# A minibinder against a bacterial pyridoxamine 5'-phosphate oxidase family protein

The binder covers a surface made mostly of loops, where two phenylalanine side chains and stretches of exposed backbone lie near a glutamate and a lysine. The target is a bacterial protein of the pyridoxamine 5'-phosphate oxidase family, and the binder has 87 residues. Nothing here has been made or tested: structures and binding effects alike are computed predictions.

Target sequence: MLSEAVKNLLNEQLWYIATFSDEPNAVPVGFKMVSDDEKLIVGDVFMETTAKNIQATGKAAVSVCNPATSEGYQIKGSAEYLSEGPVVDMLKKVAAEKFGGALAAKGAVVITPEKVIVTTPGPDNKKEL

Starting binder: SKIPRIFETLLREATDASFEEAKKIVLEELSPEERRELYRIAQKLLKLLEESKGSSGIGNPANLGEMASREEMVAATERLIRLLESQ

The two are predicted to dock like this:
């Protein structure tokens, strides 16, 4: 589902996660990773609206863009919020290492990609990958 | 542990009110040993925030969702360190 180019950009750049229930919400997230089975994982430290929306609608999109080149993708998919389990355990471990004990993961957002759309300006714009 | 709760309180909005709330927890609920641990962790966090300047990668604490900017988090963490040094 995710090409090398898409995975490279997801690893290099900040993600903007879009969710909704009554209204749209879009926020940046930096505690994020791509799993070996190509899920988009976001650690929950400070989430409120993003988590509530995912629990209500089960849907999310991630926008990622290199601002220097305009290379970009929108990844749309189903989303679930997890308060426990192996993903959350892993995120707790990552948070402890990365934040020196200051911040703790409360849970995880796990996005299963269903569509990857090119947002790069030019001849491939709007192509679904 | 009270330490992540203190940082969550301090860093979500990084306002004067957020600092006063975190300060209250520190002064009213932490033992001297817990304050020393909080100090060590706050120093670590400040270093991590400074090292992540301009970074968009995994582990950039300034981009943990719906919270204060990196610069606001640095200032709030420095303020906490100064509080702990005055104790």
């Amino acid at each position: 589902m995710l090409s090398e180019a898409v995975k490279n950009l997801l690893n290099e750049q900040l993600w903007y996660i879009a969710t909704f229930s009554d209204e749209p919400n879009a926020v940046p997230v930096g505690f994020k990773m791509v799993s070996d089975d190509e899920k988009l994982i976001v650690g929950d430290v400070f989430m409120e609206t993003t988590a509530k929306n995912i629990q209500a609608t089960g849907k999310a999109a991630v926008s990622v863009c290199n601002p220097a080149t305009s290379e970009g993708y929108q990844i749309k998919g189903s989303a679930e919020y997890l308060s426990e389990g192996p993903v959350v355990d892993m995120l707790k471990k990552v948070a402890a290492e990365k934040f020196g004990g200051a911040l703790a993961a409360k849970g995880a957002v796990v996005i299963t990609p269903e569509k990857v759309i090119v947002t790069t300006p030019g001849p491939d714009n709007k192509k679904e990958l | 542990s009270k330490i992540p709760r203190i940082f969550e309180t301090l860093l979500r909005e990084a306002t004067d009110a957020s600092f006063e709330e975190a300060k209250k927890i520190v002064l009213e609920e932490l033992s001297p040993e817990e304050r020393r641990e909080l100090y060590r962790i706050a120093q670590k966090l400040l270093k991590l925030l400074e090292e992540s300047k301009g970074s968009s990668g995994i582990g950039n604490p300034a981009n943990l969702g719906e919270m204060a900017s990196r610069e606001e988090m640095v200032a709030a963490t420095e303020r906490l360190i100064r509080l702990l040094e005055s104790q």

At the start, the binder's first helix crosses target Phe46, with Glu8 and Arg12 forming salt bridges to target Lys106 and Glu48. Its third helix lies along the target from Phe99 to Ala102, and a loop carrying binder residues 63 to 67 reaches target Leu14, Gly30, Phe46 and Thr49.

Each mutant is compared with the template, the best design up to that point. Swaps always refer to binder residues.

## Leu11Ile + Arg12Ser

With these swaps the modelled interface deteriorates, and no reliable pose emerges. Leu11 only grazes the target, whereas Arg12 pairs with target Glu48 and both packs against target Phe46 and hydrogen-bonds to its backbone. Serine lacks that reach and charge, making it the likelier cause.

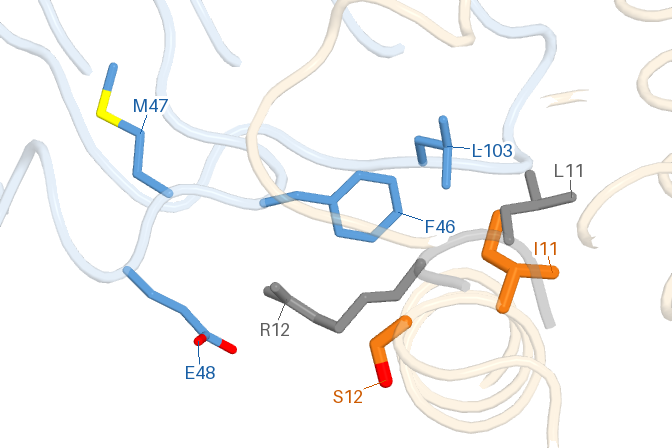
Arg12Ser and Leu11Ile near target Phe46, Glu48 and Leu103, with old side chains gray, new ones orange and target residues blue. In every panel, a dashed line is a polar contact in that particular model; the discussion ignores those that don't recur across predictions.

## Leu48Arg + Pro61Arg

Predicted binding is essentially unchanged. Binder position 48 trades packing on target Phe99 for a hydrogen bond to the backbone of target Glu97, while position 61 remains without a steady partner. Binder Leu45 picks up Phe99, which may compensate.

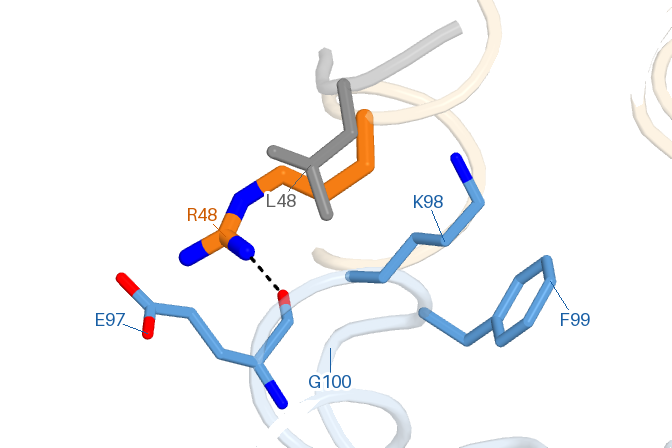
Leu48Arg beside target Glu97, Lys98, Phe99 and Gly100.

## Arg12Asp + Ser56Leu

This mutant has reduced predicted binding and cannot be placed with confidence. Aspartate would put a negative charge where Arg12 pairs with target Glu48, so repulsion is plausible. Ser56, which merely brushes target Leu14, has less to lose.

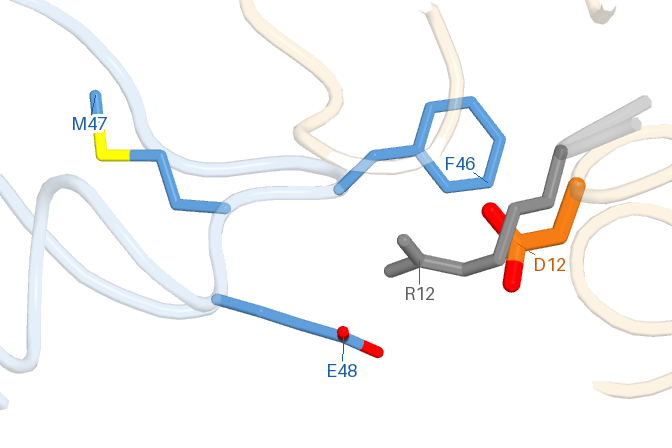
Arg12Asp beside target Phe46, Met47 and Glu48.

## Pro4Thr + Leu11Tyr

The modelled interface holds about level. Tyr11 packs on target Phe46, and position 4 moves from target Ala104 to Ala102. However, binder Arg12 loses its hold on Phe46 and Glu8 loses its salt bridge, so gains and losses may cancel.

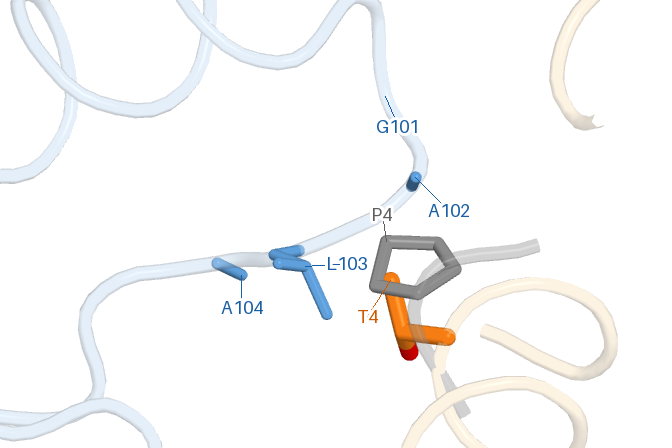
Pro4Thr near the target stretch from Gly101 to Ala104.

## Ser56Pro + Ile58Pro

Two prolines leave predicted binding much as it is. Position 56 gives up a faint touch on target Leu14, and position 58, previously without a steady contact, meets target Lys32. Neither original residue appears to contribute much in this template.

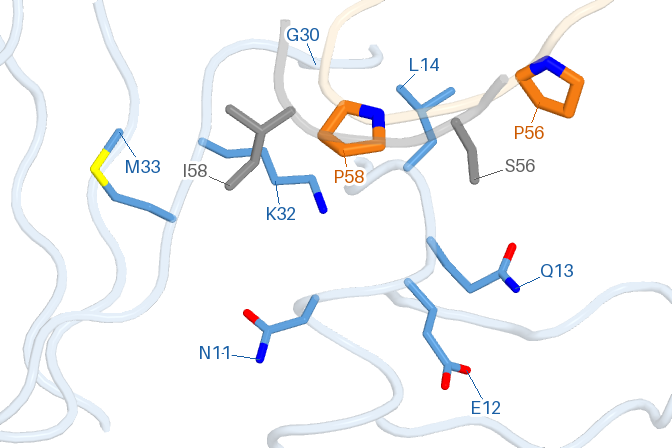
Ile58Pro and Ser56Pro near target Leu14, Gly30 and Lys32.

## Gly59Thr + Asn63Tyr

The modelled interface improves, and this mutant becomes the template. Tyr63 keeps the asparagine's packing on target Leu14 and its backbone hydrogen bond with target Gly30, and its ring also reaches target Pro28 and Val29. Thr59 packs on target Phe99, which glycine scarcely touches.

Binder Leu64 and Glu66 also gain backbone hydrogen bonds with target Phe46. The loop seems better seated, though neither swap can be credited alone.

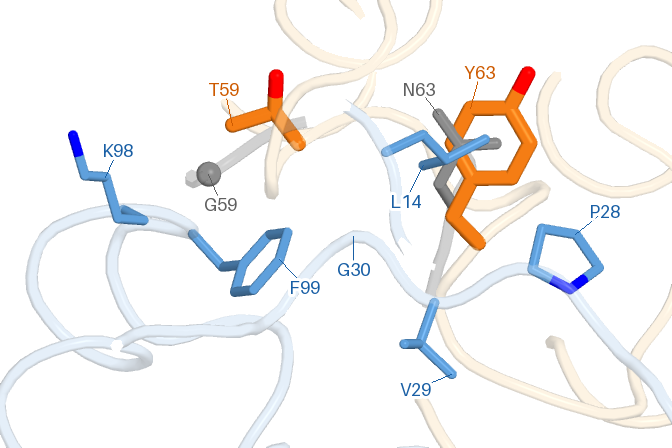
Asn63Tyr and Gly59Thr against target Leu14, Pro28, Val29 and Phe99.

## Leu45Met + Leu48Ile

Predicted binding is improved, and both swaps join the template. Leucine at binder position 45 packs only on target Ala102, while the longer, flexible methionine also reaches target Phe99 and Leu103. Ile48 stays on Phe99, and binder Thr59 adds target Lys98. Fuller coverage of this hydrophobic patch probably explains the pair's advantage.

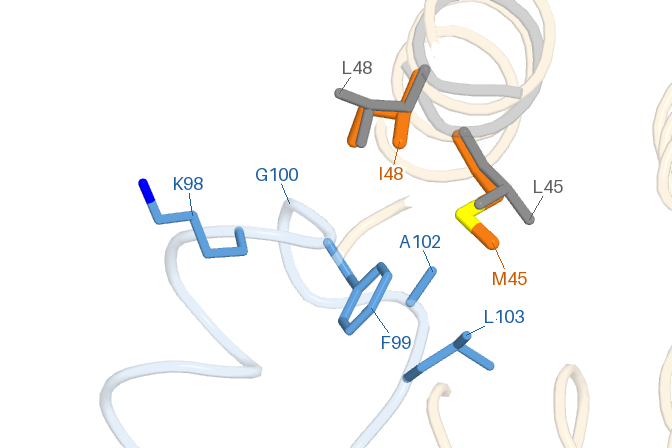
Leu45Met and Leu48Ile against target Phe99, Ala102 and Leu103.

## Leu11Met + Arg12Leu

Here the modelled interface deteriorates sharply, leaving no dependable pose. Leucine could offer some packing to target Phe46, but cannot replace Arg12's salt bridge to target Glu48. A merely hydrophobic side chain seems insufficient, although Met11 may share the blame.

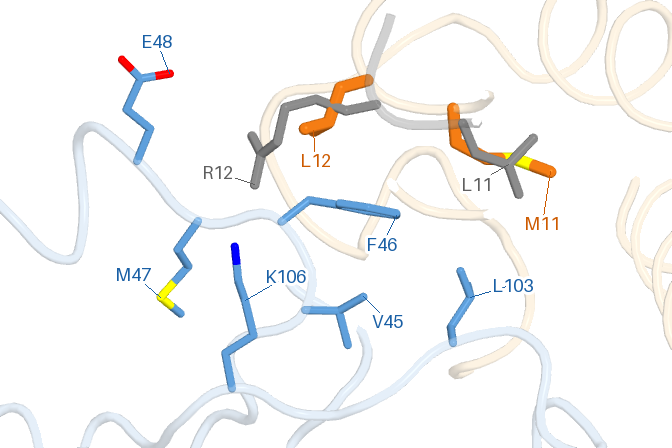
Arg12Leu and Leu11Met near target Phe46, Glu48 and Leu103.

## Glu8Lys + Arg12Phe

Predicted binding is greatly reduced, with no trustworthy placement of the binder. Both of the first helix's salt bridges are removed at once: phenylalanine cannot pair with target Glu48, and Lys8 would face the like charge of target Lys106.

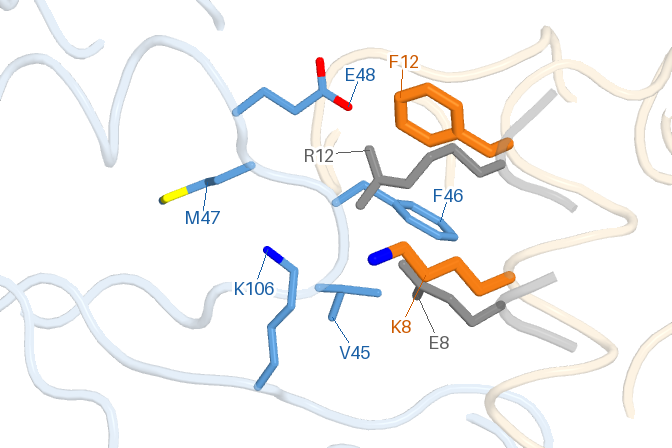
Arg12Phe and Glu8Lys near target Phe46, Glu48 and Lys106.

## Leu11Val + Glu66Leu

These swaps reduce predicted binding. Despite lying near the like-charged target Glu48, Glu66 hydrogen-bonds to target Thr49 and to the backbone of target Phe46. Leu66 only packs on Phe46, and binder Leu64 loses its backbone bond too. Since position 11 remains marginal, the lost polar network is the likelier explanation.

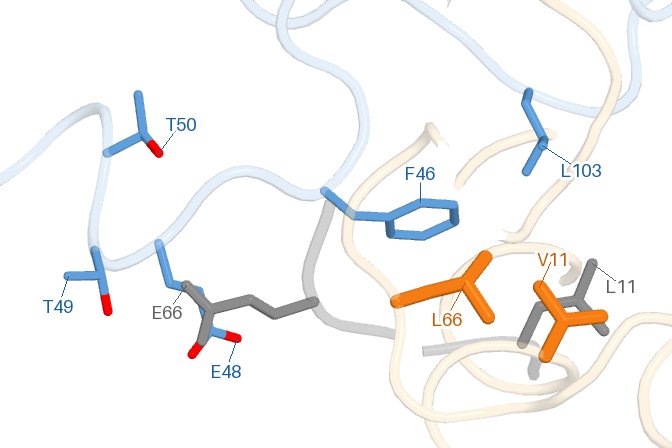
Glu66Leu and Leu11Val near target Phe46, Glu48, Thr49 and Leu103.

## Glu8Asp + Met67Gly

The modelled interface improves greatly, and both swaps are carried forward. Asp8 keeps the salt bridge to target Lys106 but no longer packs on target Phe46, and Gly67 all but leaves that ring as well. Binder Met73, from the fourth helix, now packs there instead. Trimming two side chains may let the binder settle better around Phe46, though their separate effects are unknown.

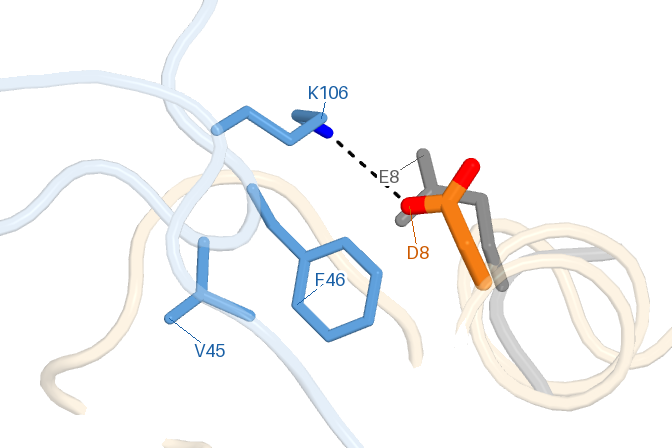
Glu8Asp beside target Val45, Phe46 and Lys106.

## Leu11Phe + Ile58Asn

Predicted binding is strongly reduced. In this template Ile58 packs on target Phe31, Lys98 and Phe99, whereas polar asparagine meets Gly30 and Lys98 and loses both rings. Phe11 gains target Phe46 and Leu103, but binder Arg12 and Met45 lose those respective partners. Either lost hydrophobic packing or crowding could be responsible.

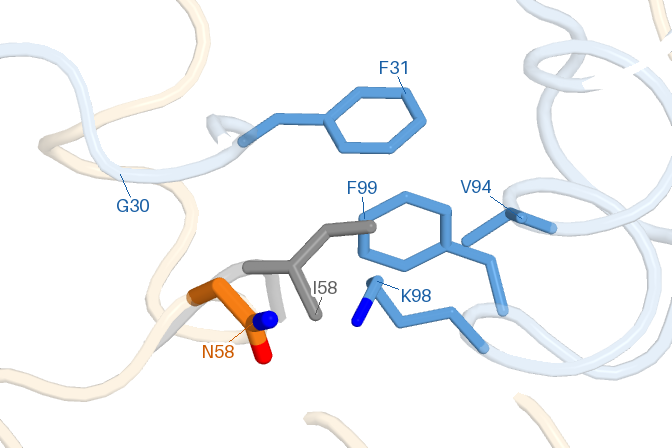
Ile58Asn near target Gly30, Phe31, Lys98 and Phe99.

## Ile3Trp + Thr9Ile

The modelled interface is about as good as the template's. Tryptophan, like isoleucine, only skims target Gly101 and Ala102, and position 9 has no steady contact either way. Binder Ile41 slips off Gly101 at no evident cost.

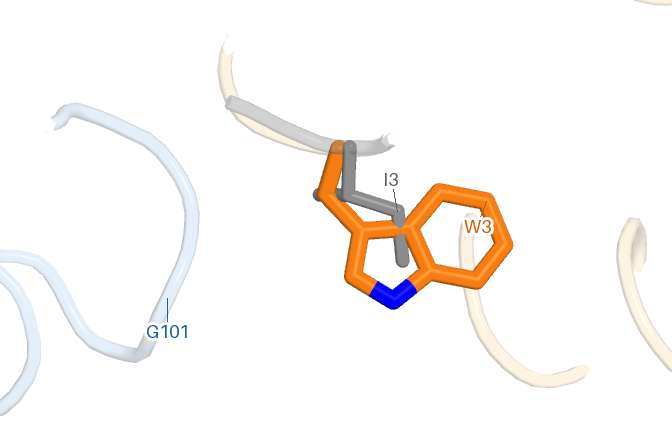
Ile3Trp near target Gly101.

## Ile3Trp + Glu13Lys

This pairing leaves predicted binding effectively unchanged. Trp3 stays at the rim, while Lys13 forms a new salt bridge with target Glu48. Such an exposed charge pair may add little because water competes for both partners.

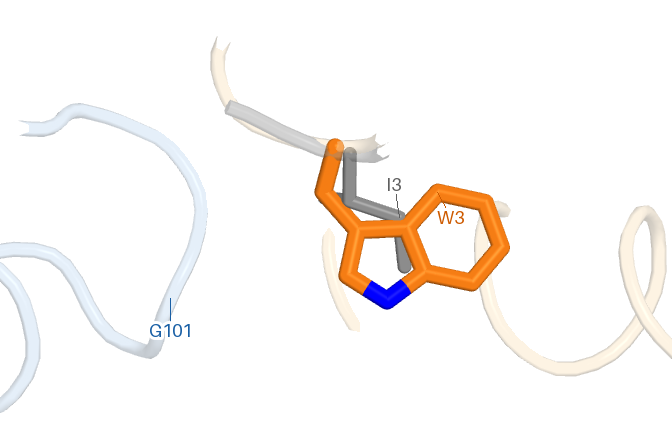
Ile3Trp beside target Gly101.

## Ile41Met + Tyr63Phe

The modelled interface deteriorates markedly. Yet Met41 still packs on target Gly101 and Ala102, and Phe63 keeps all the tyrosine's partners. Only binder Pro4's packing on target Ala104 disappears, so the contacts do not explain a loss this large.

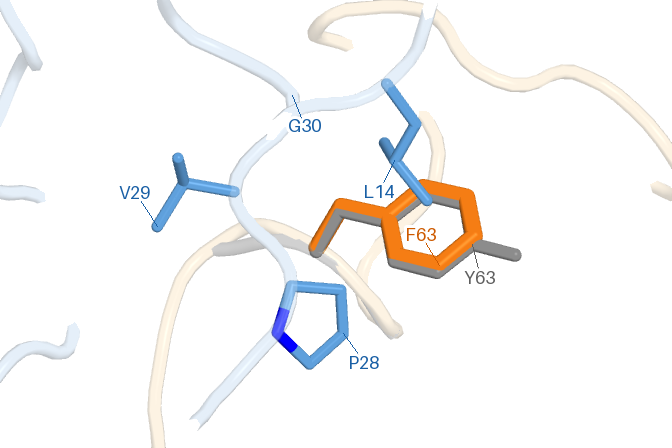
Tyr63Phe against target Leu14, Pro28, Val29 and Gly30.

## Ile41Val + Leu64Lys

Predicted binding is much reduced, and the pose shifts. Leu64 packs on target Val45 and Phe99 and forms a backbone hydrogen bond with target Phe46, while lysine only rests against Phe46. The shorter Val41 loses target Gly101, and binder Met45 and Ile58 lose packing too. A charge in this hydrophobic site plausibly unseats the loop.

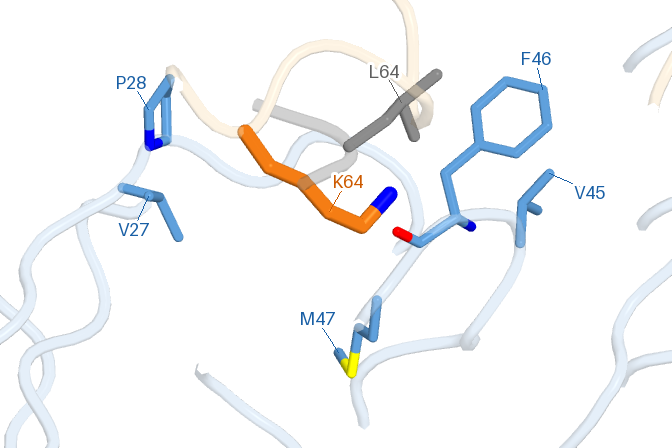
Leu64Lys near target Val45, Phe46 and Met47, with the old binder laid onto the new pose.

## Glu13Lys + Thr15Asp

No appreciable change in predicted binding follows. Neither loop position touches the target steadily, before or after. Lys13's salt bridge to target Glu48 does not recur, which suggests it is incidental.

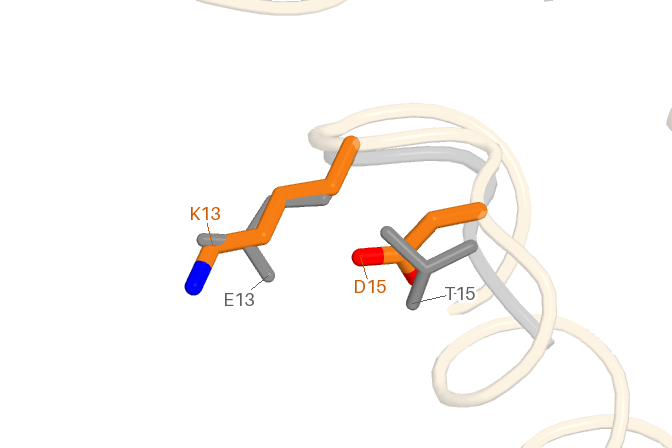
Glu13Lys and Thr15Asp, with no target residue close enough to be drawn.

## Ile3Asn + Met73Arg

The modelled interface deteriorates severely, and no convincing pose remains. Arginine puts a charge where Met73 packs on target Phe46. That is the likelier cause, as position 3 hardly meets the target, although asparagine could also disturb the first helix.

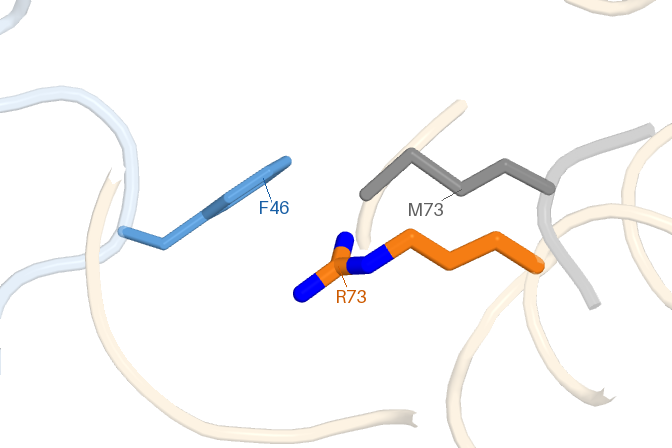
Met73Arg beside target Phe46.

## The resulting design

The best design is the template established by Glu8Asp + Met67Gly, which also carries Gly59Thr + Asn63Tyr and Leu45Met + Leu48Ile. Its interface is modelled with confidence, and predicted binding is greatly improved over the start.

Final binder: SKIPRIFDTLLREATDASFEEAKKIVLEELSPEERRELYRIAQKMLKILEESKGSSGITNPAYLGEGASREEMVAATERLIRLLESQ

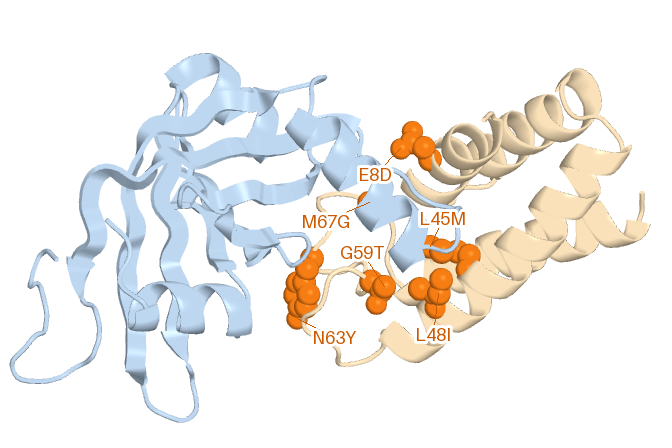
The whole final complex, with the target pale blue, the binder pale orange and side chains that differ from the start as orange spheres.

## What this target wants

The predictions favor close, uncharged packing around target Phe99, supplied by binder Met45, Ile48, Ile58, Thr59 and Leu64. At target Phe46 they favor binder Met73, with small residues at positions 8 and 67, and backbone hydrogen bonds from positions 64 and 66. Binder Tyr63 covers target Leu14, Pro28 and Val29, and Ile41 covers target Gly101 and Ala102. Both are best retained, since even a conservative paired swap fares badly.

Among polar residues, the models favor an acid at binder position 8 for target Lys106, Glu66 for target Thr49, and Arg12. Every mutant lacking that arginine loses a reliable pose, although its salt bridge to target Glu48 is not a steady feature of the final model.

Avoid positive charge at binder positions 8, 64 and 73, a polar residue at 58 and a hydrophobic one at 66, bearing in mind that each warning rests on paired swaps. Changes at binder positions 9, 13 and 15, or added bulk at 3, bring no predicted gain.